The site on this probable uroporphyrin-III C-methyltransferase from Actinomycetes posed a mixed chemical problem. Aliphatic and aromatic side chains lay among charged groups and loop backbone, so a nanobody had to cover greasy surface without stranding polar atoms. All structures and binding effects described here were computed, and none was measured.

Target: MQPTVVRVARVADPAGPADGVRVLVERLWPRGTARTAVVLDGWYRGLAPSDELRTWYGHDPSRFAEFAERYRAELRETDRAAALDRLRELAAGGPVTLLTASGSPAISQAAVLAEVLTGEG

Starting nanobody: EVQLVESGGGLVQAGGSLRLSCAASGFTVSNYVMGWYRQAPGKQRVVVASIYRGGGTNYANSVKGRFTISRDNAKNTVYLQMNSLKPEDTAVYYCARILFFDSLDDQSWGQGTQVTVSS

Folding the sequences together gives this model.
């Protein structure tokens, strides 16, 4: 038995050896961030929240609980299954860091996805 | 300009070994996830091995224990050591710089090298 280690970090945070595989979960490259400034192993575009959900949420803390429920529902859709399975395999093989452009990582989509990877198995 | 050039393919008897090489230019291989894919005739291109920036590796189940991905940063080159080859390993092998984990689009590919395993 080994614990699944999934961390959340901002794209601007320095990379460290404890990060393991660093992946971005966004539909678009973060605005105002140079590609060369980000240490990135991979990019999942299809696992990001829909544009509709992201725009509605706007990173409003009062909306996070509903955002998290709606994003979990999106992750259960069949067109996400293969990408989510591959991410689960990656996390089972070693540490994974989910990157976010959010100024408040604890209420980002990365935080919700980290809970999916560690809490719902 | 990003270029990937595979070499080392050929005809080999079952049970034999080959080492594939992927010489990269235009970027530093240790800064990216690099991988080997293969494509058998009429089939989709599938990943067989990956090496991450930190040196961690991942393998398709069909090749675990037989294939080893590695890199030589001084030569900017990625290798695939293939041991205990089977006829089912016959394919064109491609080196790739991998960025998108949920799409084959927008990857950087080499031209491929043929591996043929005869009984």
């Amino acid at each position: 038995m080994q614990p699944t280690v999934v961390r959340v970090a901002r794209v601007a945070d320095p990379a460290g050896p404890a990060d393991g595989v660093r992946v971005l979960v966004e539909r678009l490259w973060p605005r105002g961030t140079a590609r060369t400034a980000v240490v990135l192993d991979g990019w999942y575009r299809g696992l990001a929240p829909s544009d509709e959900l992201r725009t509605w949420y706007g990173h409003d803390p009062s909306r996070f609980a509903e955002f998290a429920e709606r994003y979990r529902a999106e992750l259960r859709e069949t067109d996400r299954a293969a990408a989510l399975d591959r991410l689960r395999e990656l996390a089972a093989g070693g540490p994974v860091t989910l990157l976010t452009a959010s100024g408040s990582p604890a209420i980002s989509q990365a935080a919700v996805l980290a809970e999916v990877l560690t809490g719902e198995g | 300009e990003v270029q990937l050039v595979e070499s080392g393919g050929g005809l080999v008897q079952a049970g034999g070994s080959l080492r594939l090489s992927c010489a990269a230019s235009g970027f530093t291989v240790s800064n990216y996830v690099m991988g080997w894919y293969r494509q058998a005739p009429g089939k989709q291109r599938v990943v067989v091995a990956s090496i991450y920036r930190g040196g961690g590796t991942n393998y398709a189940n069909s090749v675990k224990g037989r294939f080893t991905i590695s890199r030589d940063n001084a030569k900017n080159t990625v290798y695939l050591q293939m041991n205990s080859l089977k006829p089912e390993d016959t394919a064109v092998y491609y080196c790739a710089r991998i960025l998108f984990f949920d799409s084959l689009d927008d990857q950087s590919w080499g031209q491929g090298t043929q591996v043929t395993v005869s009984s």

Numbering is sequential along each chain and follows no antibody scheme. Each mutant was made from the template, the best design up to that point. The starting nanobody had no reliable docked arrangement.

## Mutant 1: D102R

D102R, in CDR3, was predicted to improve binding and became the template. The nanobody now took a defined pose, although its R102 only grazed target W43, too little contact to explain the gain.

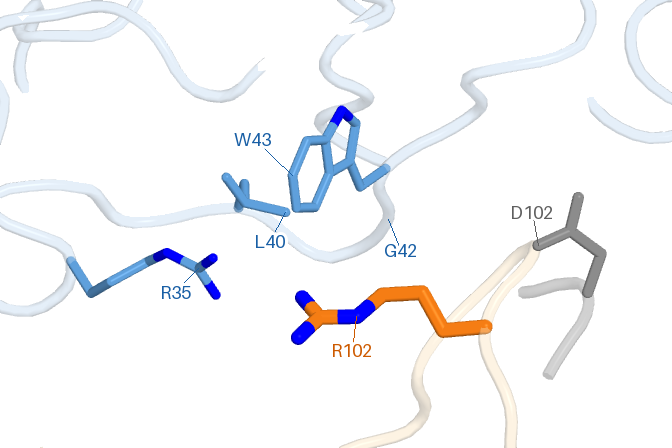
D102R near target R35, L40, G42 and W43, with the old side chain in gray, the new in orange and target residues in blue. The close-ups each come from a single predicted structure, whose polar contacts are dashed; the discussion ignores those that don't recur across predictions.

## Mutant 2: R53A, G56R, F101L

Combining R53A and G56R in CDR2 with F101L in CDR3 gave a large predicted loss. In the template, R53 lay against target P17 and the like-charged R22, hydrogen-bonded to the G20 backbone and formed a salt bridge with D41. Binder F101 nestled among target V23, Y44, R86, L87 and L90, while G56 had no lasting partner. The mutant no longer docked reliably, and no single change could be blamed.

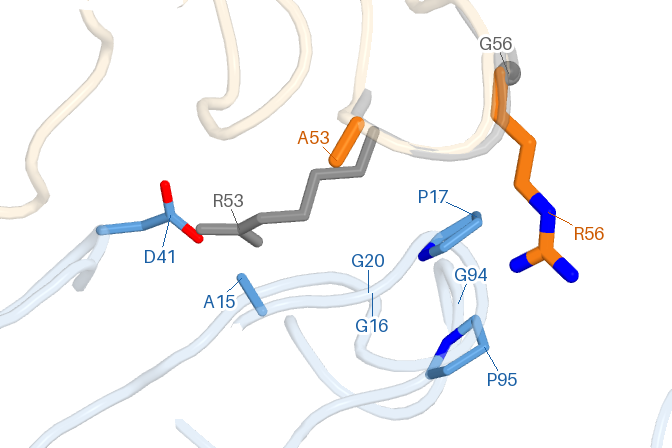
R53A and G56R, overlaid on the earlier pose near target P17, G20, D41 and G94.

## Mutant 3: Y32M, R53E, F100H

The calculation strongly disfavored Y32M, R53E and F100H, one change in each CDR. Y32 had rested on target V39, and F100 on target V21, D41 and L90, with a main-chain hydrogen bond to D41. No dependable pose remained. A carboxylate facing target D41 or a polar imidazole on the hydrophobic patch could each have contributed.

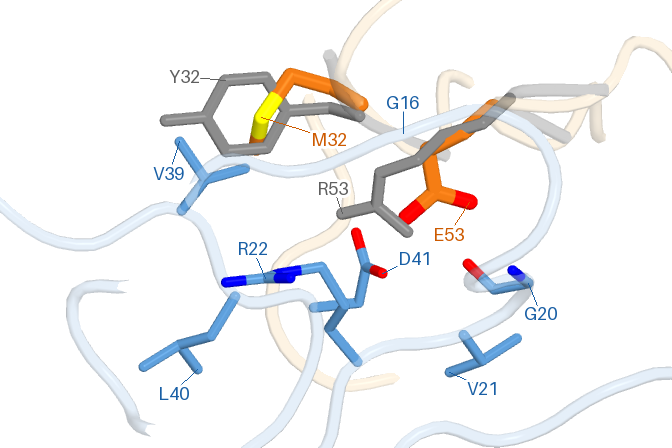
R53E and Y32M, overlaid on the earlier pose near target R22, V39 and D41.

## Mutant 4: L104G

For L104G, in CDR3, the predicted effect was strongly negative. L104 had no persistent target contact, so the contacts did not explain why the pose was lost. Glycine widens the range of backbone conformations, which may have unsettled this particular loop sequence.

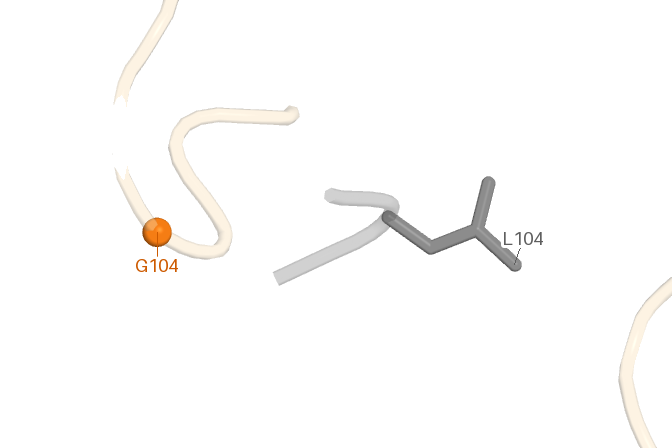
L104G, overlaid on the earlier pose, with no target residue near enough to draw.

## Mutant 5: F101W

F101W was predicted to impair binding severely, leaving no trustworthy pose. The phenyl ring had been surrounded by target V23, Y44, R86, L87 and L90, and the larger indole probably did not fit that recess.

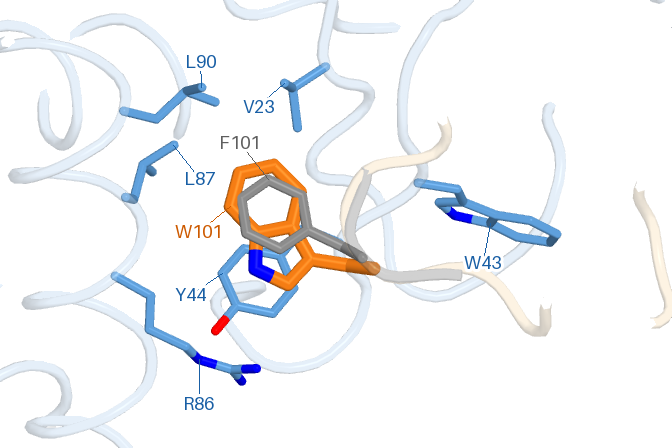
F101W among target V23, Y44, R86, L87 and L90.

## Mutant 6: F100I

A large predicted loss followed F100I, and the docking became uncertain. Isoleucine kept the hydrophobicity, so shape was the likelier problem. A β-branched side chain may not have covered target V21, D41 and L90 as the flat ring had.

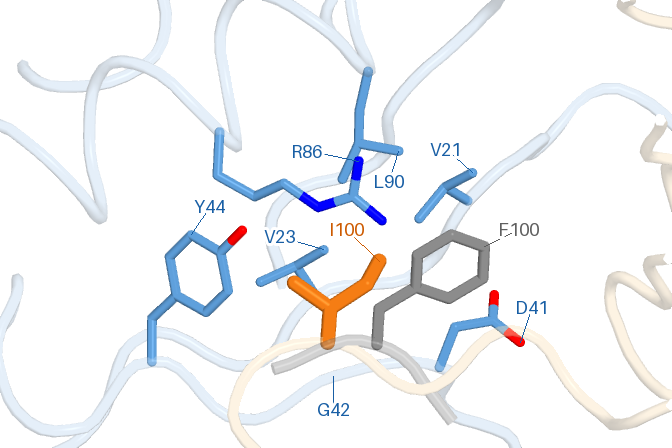
F100I beside target V21, D41 and L90.

## Mutant 7: G56R

G56R alone left predicted binding about the same and was not kept. Where glycine had made no stable contact, arginine hydrogen-bonded to the backbone of target G93. That bond perhaps only repaid the cost of ordering a long side chain.

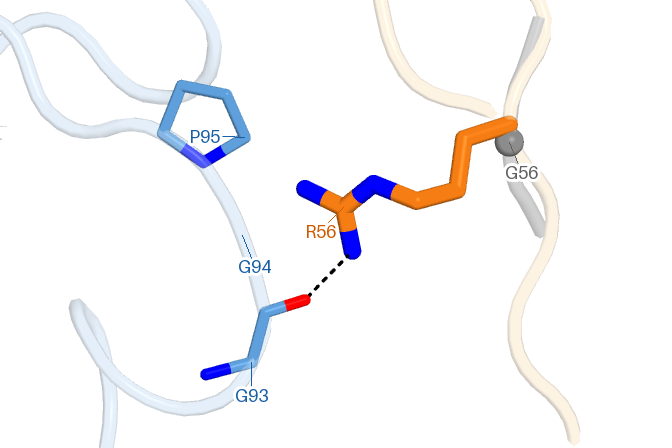
G56R beside target G93, G94 and P95.

## Mutant 8: R53Q

R53Q was heavily disfavored by the calculation, and no clear pose emerged. Glutamine could in principle still donate a hydrogen bond to target G20, but could not replace the salt bridge to D41. This template apparently relied on the charge or reach of arginine.

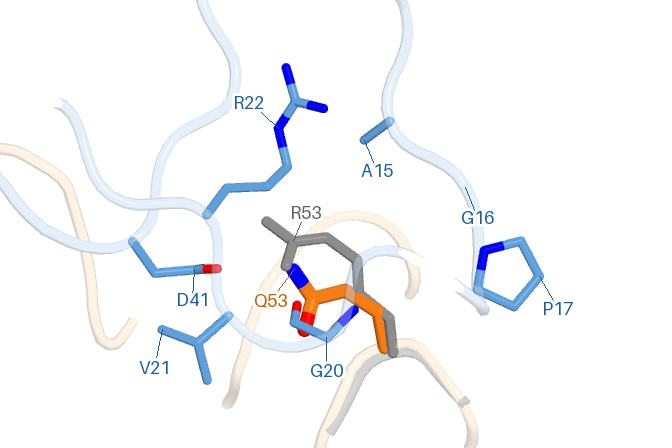
R53Q, overlaid on the earlier pose near target P17, G20, R22 and D41.

## Mutant 9: R53A, F101L

Together, R53A and F101L had a strongly negative predicted effect. They removed the salt bridge to target D41 and the aromatic ring beside target Y44, and the nanobody found no settled position. The collapse in mutant 2 therefore had not required G56R, although these two changes remained unseparated.

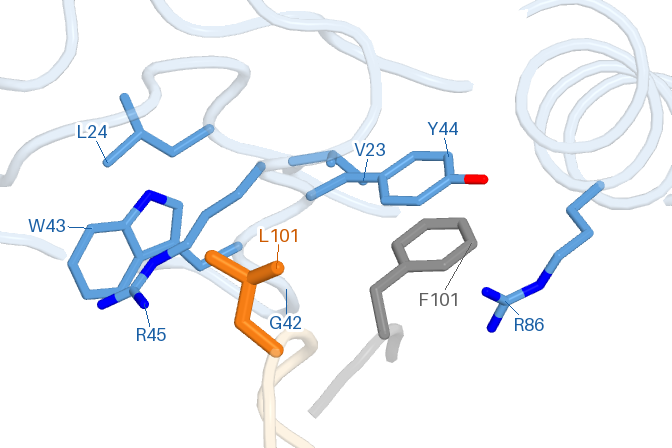
F101L, overlaid on the earlier pose near target V23, Y44 and R86.

## Mutant 10: Y32R

The calculation was indifferent to Y32R, in CDR1, and the template stayed. Packing on target V39 gave way to a hydrogen bond with the L40 backbone, apparently an even trade.

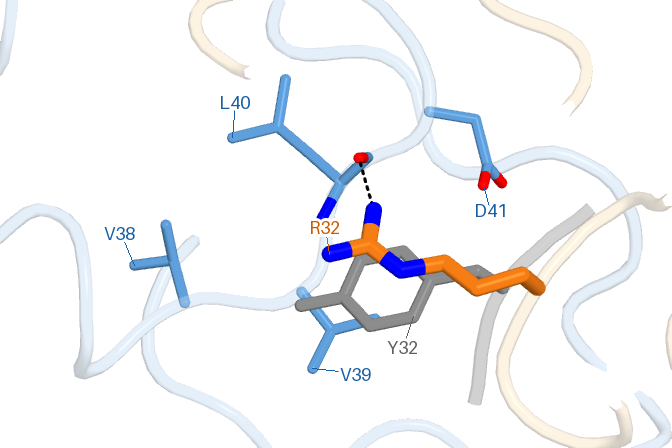
Y32R beside target V38, V39, L40 and D41.

## Mutant 11: N31V

N31V, also in CDR1, was predicted to be roughly neutral and was set aside. Asparagine had brushed target A15 and V39. Valine sat more fully on V39, but that small hydrophobic contact seemed to add little.

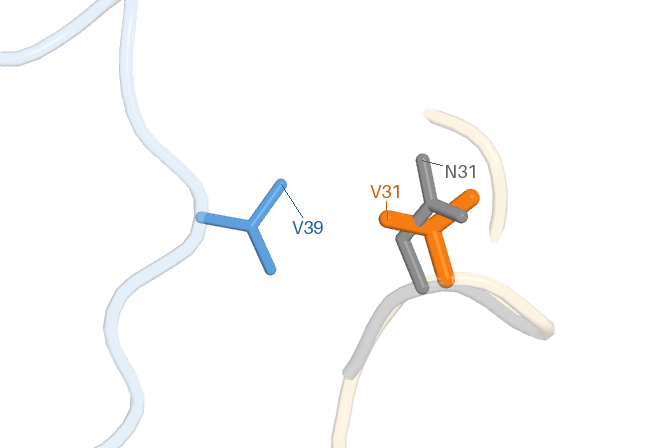
N31V beside target V39.

## Mutant 12: Y52H, L99I

Y52H in CDR2 with L99I in CDR3 was predicted to impair binding greatly. Y52 had leaned on target V21, whereas L99 had only skimmed target D41. Poorer cover of V21 by the smaller, more polar histidine might explain the loss of a defined pose, but branching at position 99 could also have mattered.

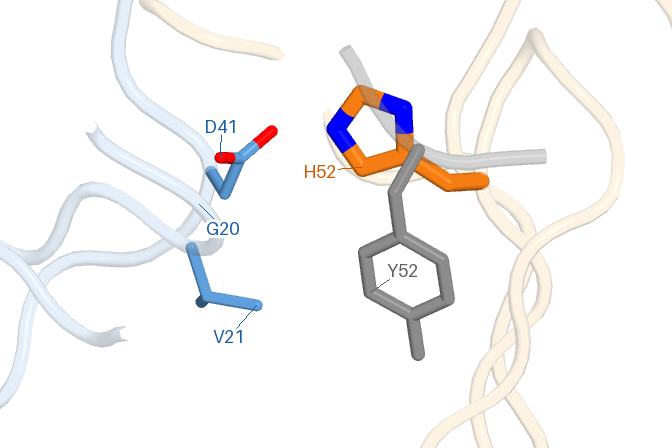
Y52H beside target G20, V21 and D41.

## Mutant 13: I98F, F100L

The CDR3 pair I98F and F100L produced a large predicted loss, with no convincing pose. It added bulk where I98 had scarcely reached target D41, and removed the ring lying on target V21 and L90. This agreed with a preference for phenylalanine at position 100, without isolating it.

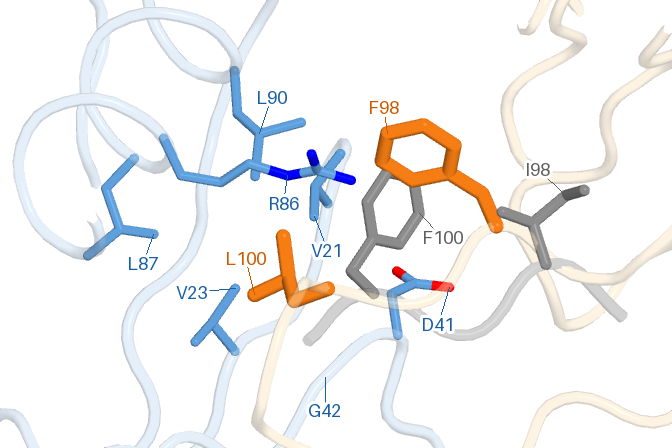
F100L and I98F near target V21, D41 and L90.

## Mutant 14: R102D, L104G

R102D with L104G was favored by the calculation and became the template. Whereas R102 had hardly met target W43, D102 paired main chains with it and packed on target Y44 and R45. It also engaged R45 through a salt bridge and a hydrogen bond to its backbone. G104 had no regular partner.

The pose shifted. Binder V33 moved from target D41 to V21, Y52 reached target G20 and the G93 backbone, and Y32 left target V39.

Since R102D was a reversion, this was simply the starting sequence plus L104G. Neither D102 with L104 nor R102 with G104 had docked reliably, so the two positions were coupled. Glycine plausibly let the loop bend to present aspartate to target R45, a neighbor that arginine would repel.

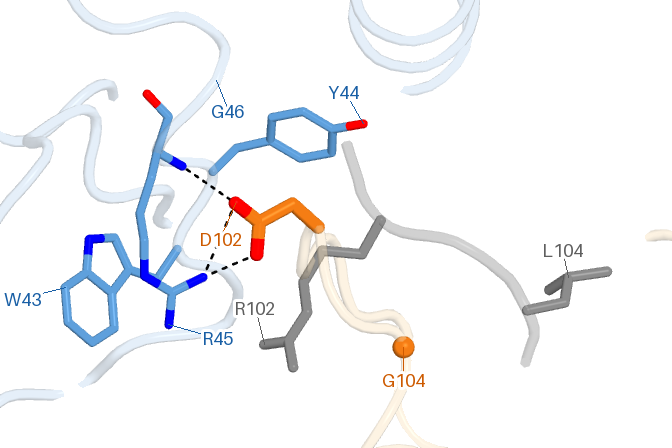
R102D and L104G in the new pose, near target W43, Y44, R45 and G46.

## Mutant 15: N31L, D102N

The predicted effect of N31L with D102N was negative, and neither was retained. L31 touched target V39 as lightly as asparagine had. N102 lost the interactions with target Y44 and R45 and kept only a glancing contact with W43. As the pose moved, binder Y32 regained target V39, while Y52 lost its bond to target G93. Asparagine is nearly the same shape as aspartate, which pointed to the missing charge, though N31L could not be excluded.

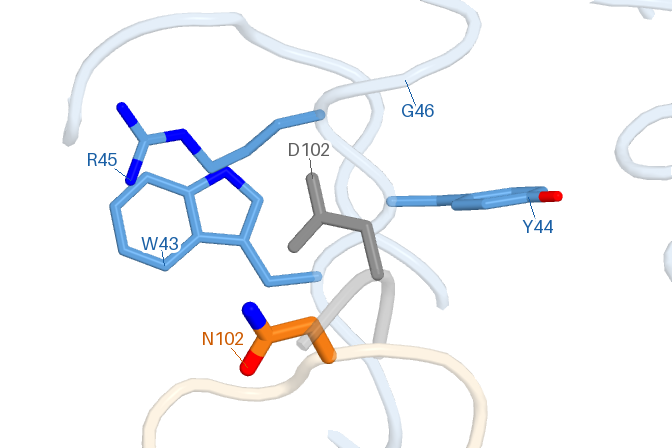
D102N beside target W43, Y44, R45 and G46.

## Mutant 16: R53A, G56R, S103D

R53A, G56R and S103D together brought a predicted gain and were carried forward. A53 gave up arginine's contacts with target G20 and V39 and its salt bridge to D41, instead hydrogen-bonding to D41 through its own backbone. Positions 56 and 103 had been unengaged. Now R56 lay along target V21, G93 and G94 and bonded to the L90 backbone, while D103 formed a salt bridge with target R45.

The pose shifted again, bringing binder N31 against target T36, V39 and L40 and drawing Y52 away from target G20 and G93. This rearrangement may explain why R53 had become dispensable, but the credit belonged to the changes as a set.

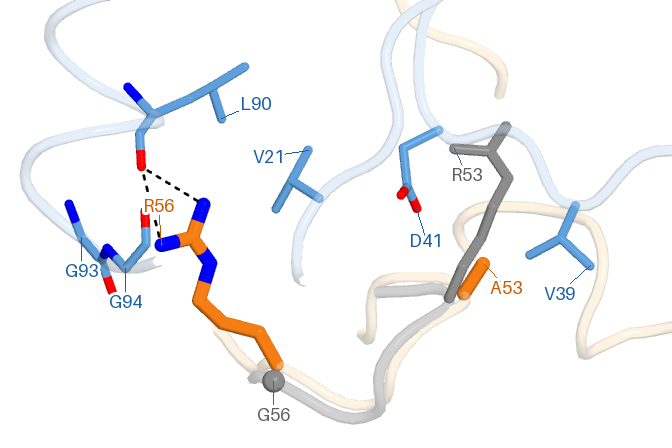
R53A and G56R in the new pose, near target V21, D41, L90 and G93.

## What the target asked of a binder

Mutant 16 was the best design overall, with a confidently modelled interface and a large predicted gain over the start. It differed from the starting nanobody by R53A, G56R, S103D and L104G.

Final nanobody: EVQLVESGGGLVQAGGSLRLSCAASGFTVSNYVMGWYRQAPGKQRVVVASIYAGGRTNYANSVKGRFTISRDNAKNTVYLQMNSLKPEDTAVYYCARILFFDDGDDQSWGQGTQVTVSS

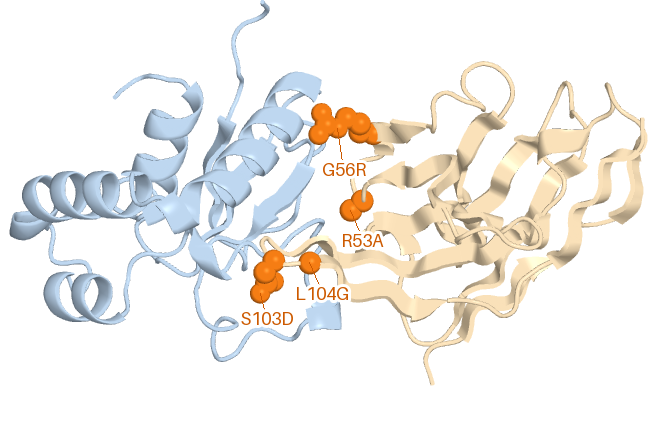
The final complex, with the target in pale blue, the binder in pale orange and side chains that differ from the start as orange spheres.

The predictions favored a CDR3 that ran along target residues 40 to 46, hydrophobic at first and then acidic. Binder L99 covered target L40 to G42, F100 paired main chains with target D41 and W43, and F101 packed on target W43 and R45. Binder D102 hydrogen-bonded to the backbone of target R45 and G46, while D103 and D105 formed salt bridges with target R45 and R86, respectively. Glycine at 104 was favored when aspartate occupied 102.

In CDR2, the preferred design placed aromatic Y52 over target V21, D41 and L90, with a small residue at 53 and arginine at 56. In CDR1, N31 hydrogen-bonded to target R35, T36 and L40.

The calculations argued against replacing either phenylalanine, even conservatively, although those tests used an earlier pose. They also disfavored arginine at 102 alongside G104 and, less cleanly, a neutral amide at 102. Removing R53 was tolerated only with R56 and the acidic, glycine-containing CDR3, so these positions are best judged in combination.